Substitutions in a minibinder against a GNAT family N-acetyltransferase from Eubacteriales

Target: GNAT family N-acetyltransferase, from Eubacteriales (possibly one domain of it): MKIKKLTKKHTDDALTLCLDVFLQFEAPDYTEEGVEEFRNTLGNADFVKNLRLYGAFENDELAGVLATRDTNHISLFFVKAEYQRRGIGKRLFLHMLKDCDCKEFTVNSSPYAVEIYRHLGFNETDTEQTTNGIRYTPMKYSQ

Starting binder, the first baseline: MVYYAKKGKYKFRREGEPEPGTPRGMLYDFLFRLSLMVEPMMIQSRMELKKMYRKGKIDPKKEKYLIIALAILIPLFIIIRFLIKQLQ

Backbone model:
């Protein structure tokens, strides 16, 4: 398995992976409005251009994506179903930590991911909130 | 918005959707769930076709299958999305 910072040539494949995983496993618990909001965000050029993308490759196939914006805010974090429970998410996170000279990182966690982020070392910074049909819990990691 | 994909169920409030349990609401829920099955199939088909062309190793039978699948799935998805919007 190889983890690397993605270039512009991989951006479309990375965003397509994120949408595919979201639609398969997260979208059934969302309203139609929430799903549309997610699609529109991934199609928004201003959102995309401000992302720093990391990819995990297994057998030359993109298996997982982690994206940050504003240097230290995790915006996207998805692993394909067939590659889950192999520590790929943790390896992506640790690679991003080594690549970024930052002492703090933030994330707006989905309800299902709170425990995962807690195991990575994140702590909640506020109670769960709802915006545009999307529930999230703000969390922070400190080195 | 950040996700780490995980198995589990979490239900969101359905604002602006037809009331569940009514005929209109049941049709809406069915169409929405159907769209969530069709869209990933389209994405996977496009990814496979794109990967085949990128590698330059084209299997003519697989290429034909993927093109035919997309020719069915894309109009189907458009129709499903249109019907969903008519029920909102």
């Amino acid at each position: 398995m190889k983890i690397k910072k993605l270039t512009k040539k991989h951006t479309d494949d990375a965003l397509t992976l994120c949408l595919d995983v979201f639609l398969q496993f997260e979208a059934p618990d969302y309203t139609e409005e929430g799903v549309e909001e997610f699609r529109n965000t991934l199609g928004n050029a201003d959102f995309v251009k401000n992302l720093r993308l990391y990819g995990a490759f297994e057998n030359d196939e993109l298996a997982g994506v982690l994206a940050t914006r504003d240097t230290n805010h995790i915006s996207l974090f998805f692993v394909k179903a067939e590659y889950q429970r192999r520590g790929i998410g943790k390896r992506l996170f640790l690679h991003m930590l080594k690549d970024c000279d930052c002492k703090e990182f933030t994330v707006n966690s989905s309800p299902y991911a709170v425990e995962i982020y807690r195991h990575l070392g994140f702590n909640e910074t506020d109670t769960e909130q709802t915006t545009n049909g999307i529930r999230y819990t703000p969390m922070k990691y400190s080195q | 918005m950040v996700y780490y994909a995980k198995k589990g169920k979490y239900k969101f409030r359905r604002e602006g959707e037809p009331e569940p349990g009514t005929p209109r609401g049941m049709l809406y829920d069915f169409l929405f769930r159907l769209s969530l099955m069709v869209e990933p199939m389209m994405i996977q088909s496009r990814m496979e076709l794109k990967k085949m062309y990128r590698k330059g190793k084209i299997d003519p039978k697989k290429e034909k299958y993927l093109i035919i699948a997309l020719a069915i799935l894309i109009p189907l998805f458009i129709i499903i999305r249109f019907l969903i919007k008519q029920l909102q």

All structures here, and every gain, loss or tie, are computer estimates; nothing was measured.

1. The first round made V2F and E39M. The binder's Val2, in a loop, only grazed the target's Phe77, Ser110 and Tyr117. Its Glu39, on helix 1, rested against the target's Leu23 and formed a salt bridge with Arg39. The pair was much less likely to bind, by the model, so the baseline stayed. No dependable placement of the variant emerged, so there are no new contacts to read. Methionine has no charge to offer the target's Arg39, which may have contributed.

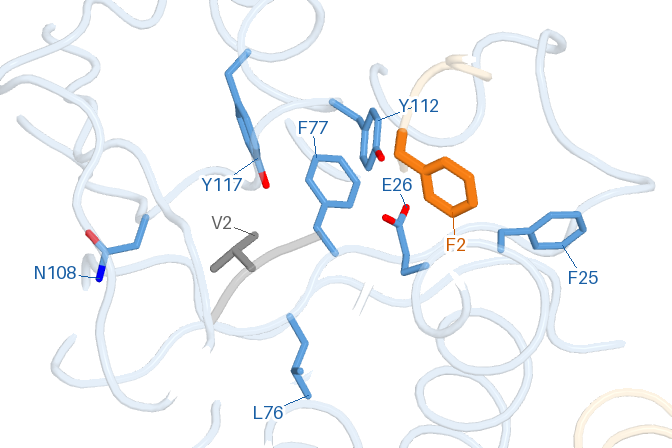
Close-up of V2F, with the old side chain gray, the new one orange and the target's Phe25, Glu26, Leu76, Phe77, Asn108, Tyr112 and Tyr117 blue, the variant laid onto the earlier pose. Dashes in these pictures mark polar contacts in a single prediction; the text goes by what most predictions agree on, which may be fewer bonds.

2. Round 2 combined V2L, K11D and L36Q. Val2 was the same lightly used loop residue, and the binder's Lys11, also in a loop, just reached the target's Arg135. Leu36, on helix 1, sat against the target's Ala27 and Pro28. The calculation strongly disfavored the set, and the baseline was kept. Again the binder could not be placed reliably. Glutamine puts a polar group where leucine had met nonpolar surface, a plausible but unisolated cause.

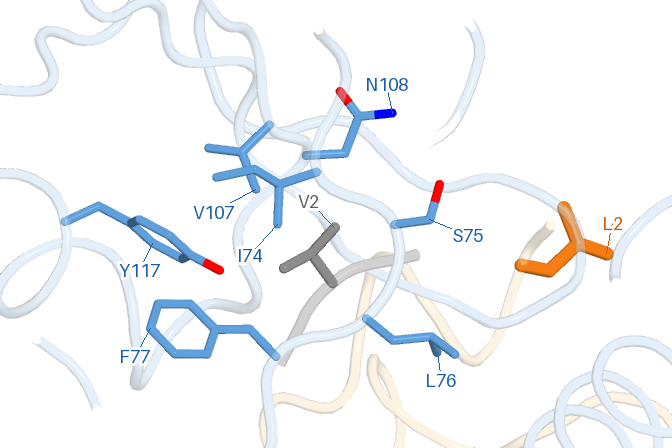
Close-up of V2L, laid onto the earlier pose, with the target's Ile74, Ser75, Leu76, Phe77, Val107, Asn108 and Tyr117.

3. K11R and L36D made up round 3. The starting contacts were those just described: Lys11 near the target's Arg135, Leu36 against Ala27 and Pro28. Predicted affinity fell sharply, and neither substitution was carried forward. The model gave no trustworthy pose. Since K11R keeps the positive charge, the likelier suspect is L36D, which sets a charge against a nonpolar patch.

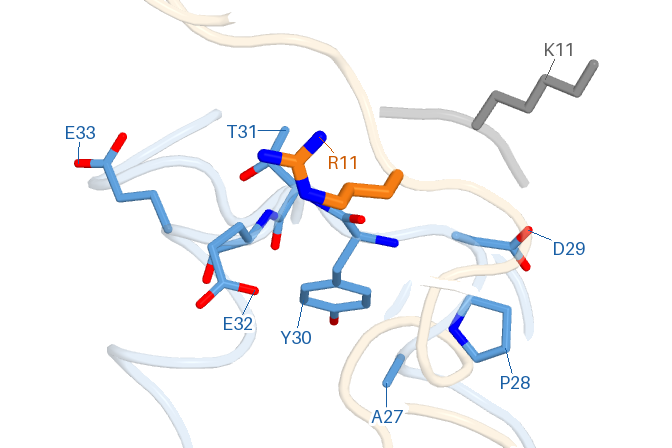
Close-up of K11R, laid onto the earlier pose, with the target's Ala27, Pro28, Asp29, Tyr30, Thr31, Glu32 and Glu33.

4. Round 4 tested V2E, Y10A and F32I. Besides Val2's slight contacts, the binder's loop residue Tyr10 lay against the target's Pro111 and Arg135. Phe32, on helix 1, covered Thr31, Glu32 and Val35. The triple was far inferior by the score, and the baseline did not move. No reliable arrangement came out. Two aromatic rings were lost at once, which probably cost contact area, though the round cannot say which mattered more.

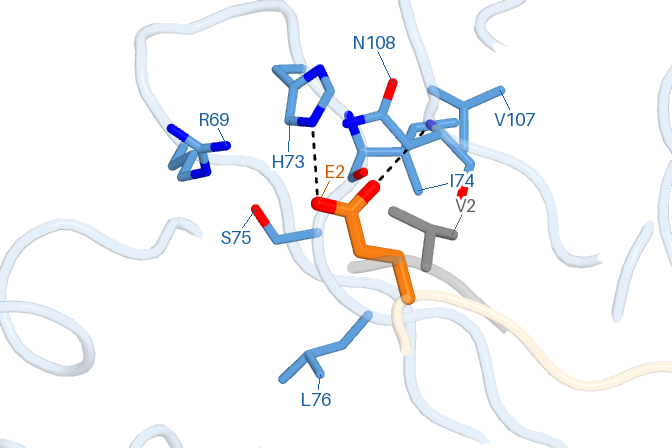
Close-up of V2E with the target's Arg69, His73, Ile74, Ser75, Leu76, Val107 and Asn108.

5. In round 5 the substitutions were P40V and S45T, both on helix 1. Pro40 touched the target's Leu23 and Gln24, while Ser45 had no lasting contact. This pair was more likely to bind, by the model, and became the new baseline. Val40 kept the same two neighbors, Thr45 still touched nothing, and the binder's Phe12 let go of the target's Gly133. The contacts therefore don't explain the gain. Proline tends to disturb a helix, so its removal may have steadied the binder itself, but S45T came along too.

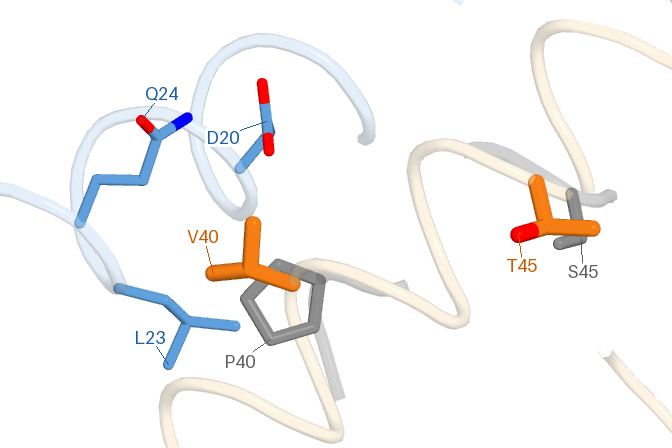
Close-up of P40V and S45T with the target's Asp20, Leu23 and Gln24.

6. Round 6 brought Y4G, E17K and E39T. In the new baseline, loop residue Tyr4 skimmed the target's Tyr30 and Ser75, and loop residue Glu17 skimmed Thr31. Glu39 lay against Leu23 and Arg39 and was salt-bridged to Arg39. The outcome was a large predicted loss, so all three were dropped. The binder shifted: Gly4 hydrogen-bonded backbone to backbone with Ser75, and Lys17 gained a salt bridge with Glu33. Thr39 kept only Leu23. Losing the charge pair with the target's Arg39 is a reasonable partial explanation.

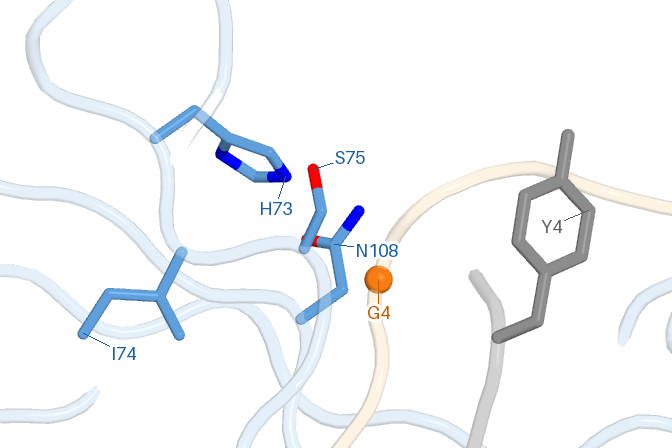
Close-up of Y4G, the old binder laid onto the new pose, with the target's His73, Ile74, Ser75 and Asn108.

7. E15R, G16R and Q86L were introduced in round 7. Glu15 and Gly16, in a loop, and Gln86, on helix 2, all lacked steady contacts with the target. The calculation favored the trio, and it was carried forward as the baseline. The pose moved somewhat, and Arg15 formed a salt bridge with the target's Glu32; Arg16 and Leu86 still touched nothing. Swapping a negative for a positive charge near an acidic residue makes sense, but the gain belongs to the set.

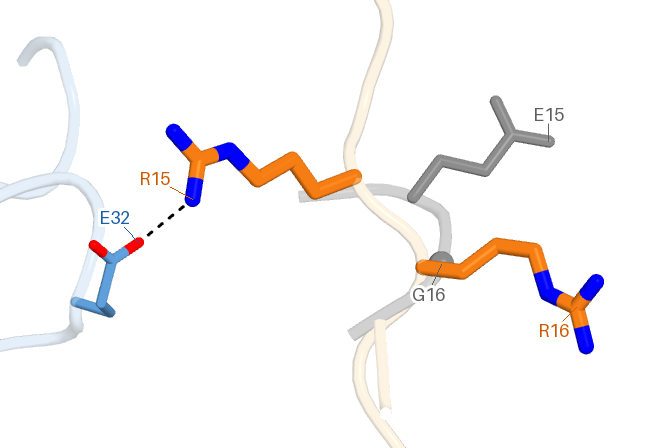
Close-up of E15R and G16R with the target's Glu32.

8. Round 8 made R15Y, E17R and F32W. Before it, Arg15 paired with the target's Glu32, Glu17 brushed Thr31, and Phe32 covered Thr31, Glu32 and Val35. The set was inferior by the score, and the baseline held. Tyr15 now lay against Thr31, Arg17 touched nothing steadily, and Trp32 kept Glu32 and Val35 but not Thr31. The binder's Arg81 also lost its salt bridge with the target's Glu36. Fewer charge pairs may account for part of the drop.

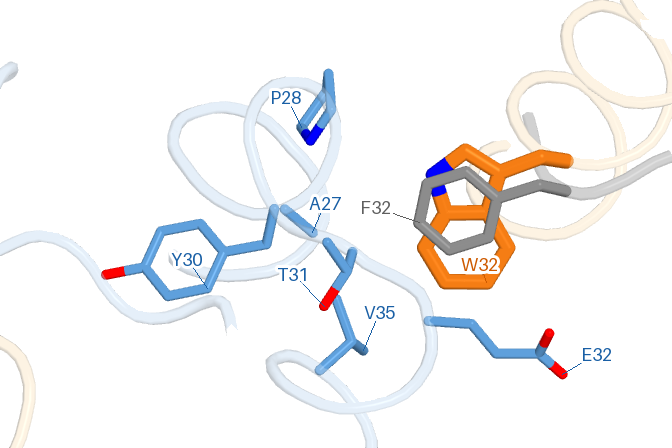
Close-up of F32W with the target's Ala27, Pro28, Tyr30, Thr31, Glu32 and Val35.

9. L36Y and Q44K, both on helix 1, formed round 9. Leu36 sat on the target's Ala27 and Pro28, and Gln44 hydrogen-bonded to Asp20. Predicted affinity dropped steeply, and the baseline was retained. The model found no dependable pose. Lysine could in principle pair with the target's Asp20, so the bulkier, more polar tyrosine at position 36 is perhaps the easier one to blame, though nothing here separates them.

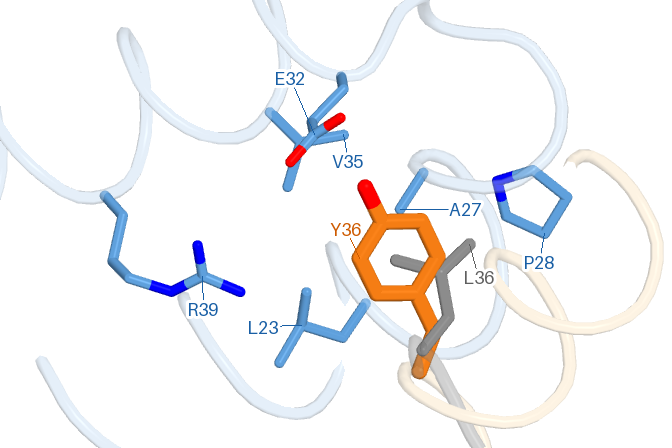
Close-up of L36Y with the target's Leu23, Ala27, Pro28, Glu32, Val35 and Arg39.

10. Round 10 joined Y4S, K6I and I43R. Tyr4 had slight contact with the target's Ser75 and Asn108, and loop residue Lys6 with Glu37, Thr131 and Asn132. Ile43, on helix 1, nestled against Leu19 and Asp20. The trio was strongly disfavored by the calculation and was discarded. The pose shifted. Ser4 hydrogen-bonded to the backbone of Ile74, Ile6 met Thr41 and Phe47, and Arg43 gained a salt bridge with Asp20 but came near the like-charged Arg39. Meanwhile the binder's Gln44 lost Asp20 and Met47 lost Thr16. That repulsion and the disturbed helix contacts plausibly outweighed the new bonds.

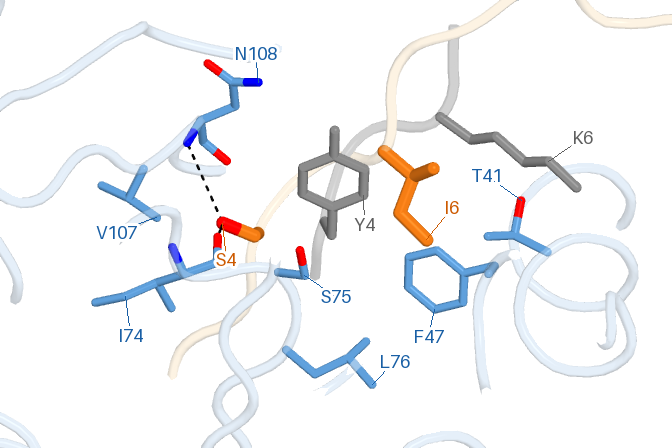
Close-up of Y4S and K6I, the old binder laid onto the new pose, with the target's Thr41, Phe47, Ile74, Ser75, Leu76, Val107 and Asn108.

11. M1Y and L36F came next, in round 11. The binder's Met1 touched the target's Ile116, and Leu36 touched Ala27 and Pro28. By the model this pair was much less likely to bind, and the baseline stood. Yet Tyr1 reached Val79 as well as Ile116, and Phe36 touched Leu23 and Val35 in addition to its old partners. Elsewhere, Arg15 lost Glu32, and Phe32 exchanged Val35 for Tyr30. The local contacts grew, so they don't explain the size of the loss.

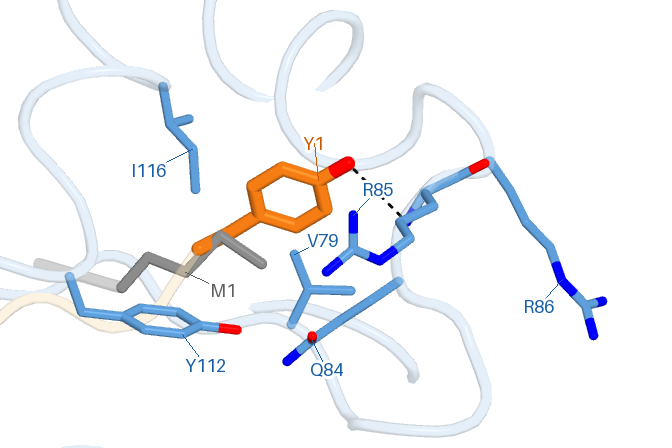
Close-up of M1Y, the old binder laid onto the new pose, with the target's Val79, Gln84, Arg85, Arg86, Tyr112 and Ile116.

12. Round 12 paired Y4S with D59N. Tyr4 had its slight contacts with the target's Ser75 and Asn108, and loop residue Asp59 had none. The result was practically level with the baseline, which was left unchanged. Ser4 hydrogen-bonded to His73 and rested on Ser75, while Asn59 remained out of contact. Arg15's salt bridge with Glu32 disappeared, but Phe32 gained Tyr30. A small polar side chain seems compatible with the polar surface near position 4.

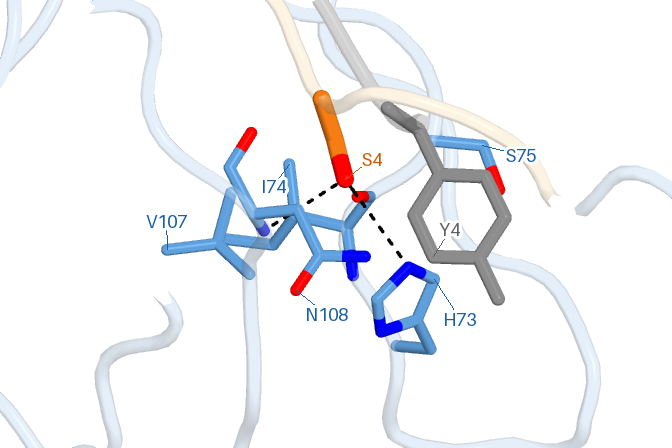
Close-up of Y4S, the old binder laid onto the new pose, with the target's His73, Ile74, Ser75, Val107 and Asn108.

13. M1E, R15Y and I43Y were the substitutions of round 13. Met1 touched the target's Ile116, Arg15 was salt-bridged to Glu32, and Ile43 lay on Leu19 and Asp20. A large predicted loss followed, and none was adopted. The variant had no reliable placement. Glutamate is a poor match for the nonpolar Ile116, and R15Y removes a charge partner for Glu32, so either may have contributed.

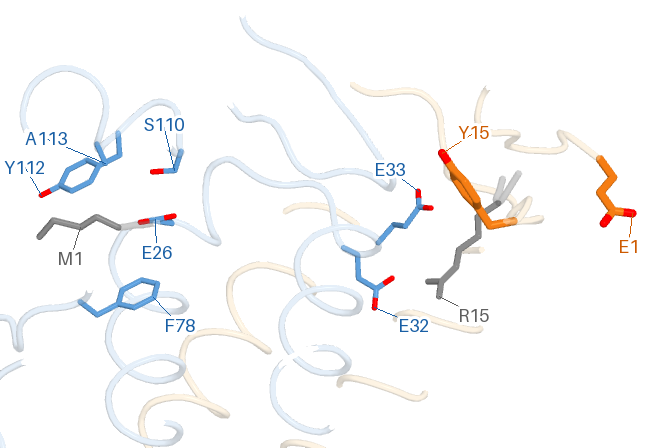
Close-up of M1E and R15Y, laid onto the earlier pose, with the target's Glu26, Glu32, Glu33, Phe78, Ser110, Tyr112 and Ala113.

14. Round 14 applied Y3F, A5D and R33K. Loop residues Tyr3 and Ala5 had only faint contacts, Tyr3 with the target's Ser75 and Asn108, Ala5 with Asn108. Arg33, on helix 1, hydrogen-bonded to the backbone of Pro28. The score barely distinguished the set from the baseline, which was kept. Phe3 grazed Ser75 and Ile134, Asp5 grazed Arg69, and Lys33 only just reached Pro28. Arg81 lost its salt bridge with Glu36. The changed residues had mostly been lightly engaged, which may be why so little changed.

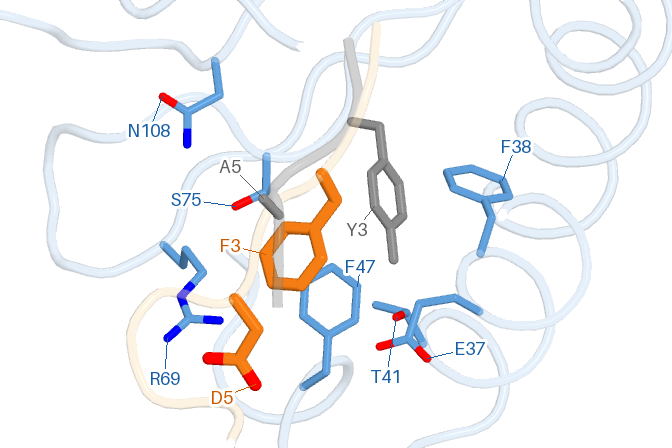
Close-up of Y3F and A5D with the target's Glu37, Phe38, Thr41, Phe47, Arg69, Ser75 and Asn108.

15. For round 15 the changes were Y3W and M47F. Tyr3 was lightly placed by the target's Ser75 and Asn108, and Met47, on helix 1, rested on Thr16. Predicted affinity fell, and the baseline remained. Trp3 brushed many residues, including Glu26, Phe77, Phe78 and Tyr117, without settling firmly on any. Phe47 left Thr16 for Glu61 and Lys80. A nonpolar ring beside two charged residues looks like a poor exchange, though Y3W may share the blame.

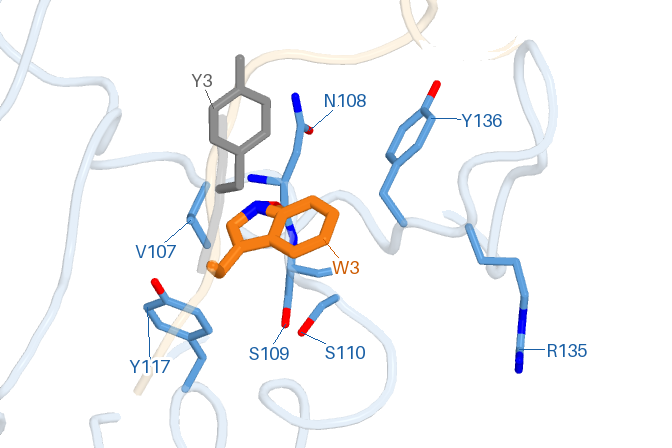
Close-up of Y3W, the old binder laid onto the new pose, with the target's Val107, Asn108, Ser109, Ser110, Tyr117, Arg135 and Tyr136.

16. Round 16 altered three helix 1 residues: F32Y, Q44Y and R54K. Phe32 covered the target's Thr31, Glu32 and Val35, Gln44 hydrogen-bonded to Asp20, and Arg54 was salt-bridged to Asp13. The set was far less likely to bind, by the model, and was not kept. In a shifted pose, Tyr32 hydrogen-bonded to the backbone of Ala27 and Tyr30 but kept only Glu32 of its former neighbors. Tyr44 had no steady contact, and Lys54 hardly reached Asp13. Weakened polar contacts along the helix are a likely part of the reason.

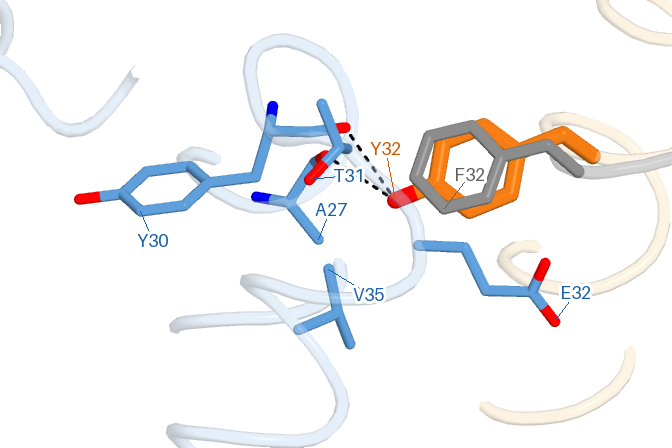
Close-up of F32Y with the target's Ala27, Tyr30, Thr31, Glu32 and Val35.

17. Y4Q and E39D were tried in round 17. Tyr4 lightly touched the target's Ser75 and Asn108; Glu39 lay against Leu23 and Arg39 and was salt-bridged to the latter. The calculation called it a near tie, and the baseline was not replaced. Gln4 hydrogen-bonded to His73 and, through its backbone, to the backbone of Ser75. Asp39 kept Leu23 and the salt bridge. Retaining the negative charge opposite Arg39 probably helped the shorter side chain pass.

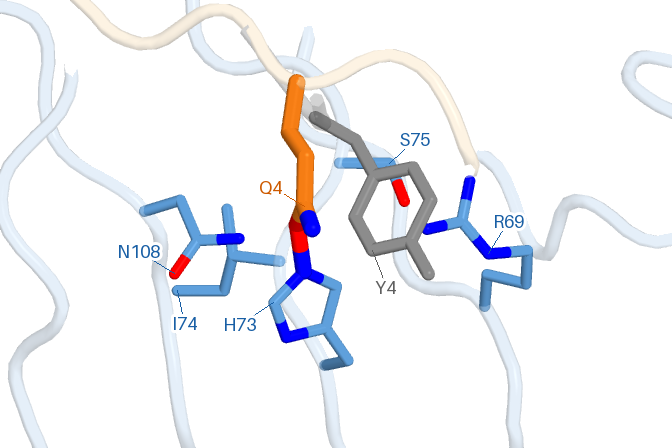
Close-up of Y4Q with the target's Arg69, His73, Ile74, Ser75 and Asn108.

18. Round 18 made V40L, R54Q and R81M. Val40 touched the target's Leu23 and Gln24, Arg54 was salt-bridged to Asp13, and Arg81, on helix 2, was salt-bridged to Glu32 and Glu36. The outcome was a predicted loss, and the baseline stayed. Leu40 added Asp20 to its neighbors, but Gln54 only grazed Asp13 and Met81 kept just a packing contact with Glu32. The binder's Lys85 picked up Glu36. Removing two positive charges facing acidic residues is the likely weakness.

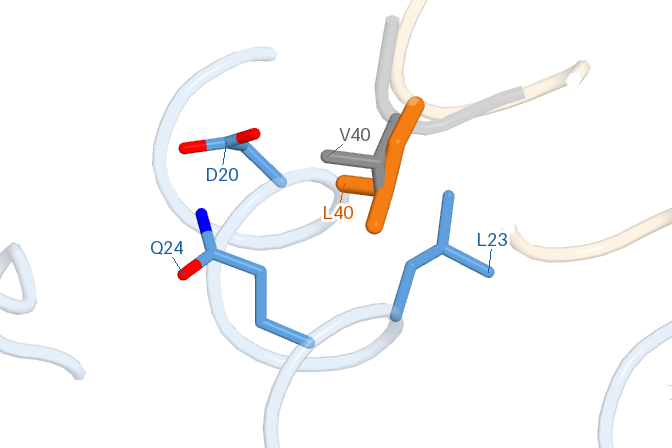
Close-up of V40L with the target's Asp20, Leu23 and Gln24.

19. Round 19 set Y3F beside M47R. Tyr3 had its faint contacts with the target's Ser75 and Asn108, and Met47 sat on Thr16. The pair was inferior by the score, so the baseline was unchanged. Phe3 still only grazed the surface, now including Ser109. Arg47 formed a salt bridge with Asp20 but came near the like-charged Lys80, and Gln44 lost its hydrogen bond to Asp20. Y3F had been part of a near tie earlier, so M47R is the likelier problem.

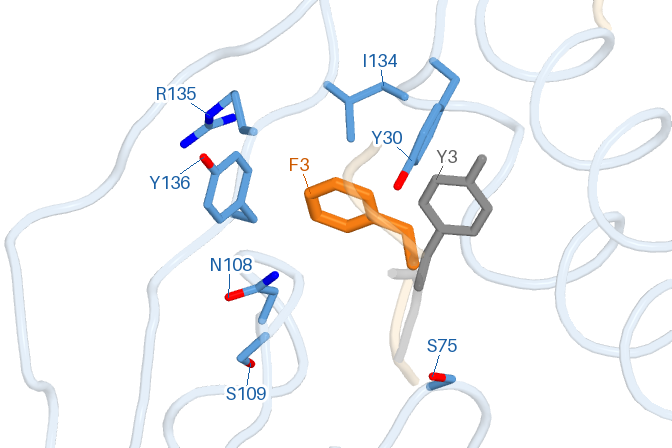
Close-up of Y3F with the target's Tyr30, Ser75, Asn108, Ser109, Ile134, Arg135 and Tyr136.

The best design overall was the baseline set in round 7, which carries P40V, S45T, E15R, G16R and Q86L. It was predicted to be far superior to the starting binder, with a confidently modelled interface.

Final binder: MVYYAKKGKYKFRRRREPEPGTPRGMLYDFLFRLSLMVEVMMIQTRMELKKMYRKGKIDPKKEKYLIIALAILIPLFIIIRFLIKLLQ

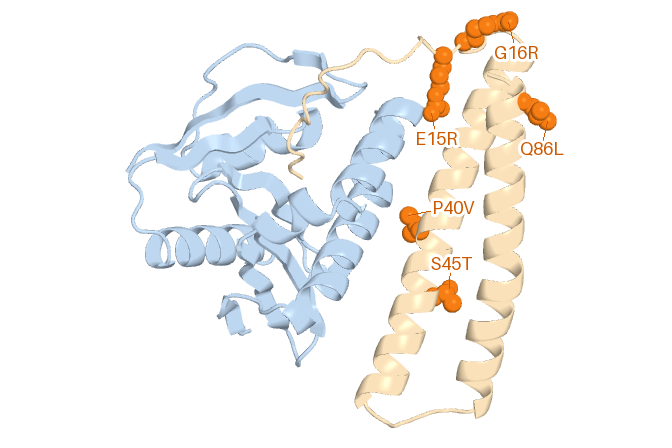
The whole final complex, with the target pale blue, the binder pale orange and the side chains that differ from the start shown as orange spheres.

What this target wants, as far as the predictions go, is a helix 1 with a nonpolar stripe flanked by well-placed charges. They favor leucine at position 36, against the target's Ala27 and Pro28: polar, charged and larger aromatic replacements all sat in strongly disfavored sets. Phenylalanine at 32, isoleucine at 43 and methionine at 47 also look worth keeping, since every set that changed them lost. Valine at 40 came in with a gain, while leucine there was tested only beside two lost charges, so it remains open.

For charge, the model favors a negative side chain at 39 facing the target's Arg39; aspartate was tolerated, but methionine and threonine appeared in losing sets. Arginines at 54 and 81 face Asp13 and the Glu32 and Glu36 pair, and replacing them coincided with losses. Lys50, modelled against Asp12 and Asp13, was never varied. Glutamine at 44 suits Asp20 better than the lysine or tyrosine sets did. Arg15 can pair with Glu32, but that bridge vanished in some near ties, so it is probably helpful rather than essential.

The loop is more forgiving in places. Position 4 accepted serine or glutamine in near ties, and position 3 accepted phenylalanine in one. Positions 1 and 2 are less clear, because all their changes fell in losing sets with other substitutions. The predictions advise against polar groups on the Ala27 and Pro28 patch, against positive charges near the target's Arg39 or Lys80, and against giving up a working salt bridge for a merely larger side chain. Most of these substitutions were tested together, so single changes would be the way to settle the doubts.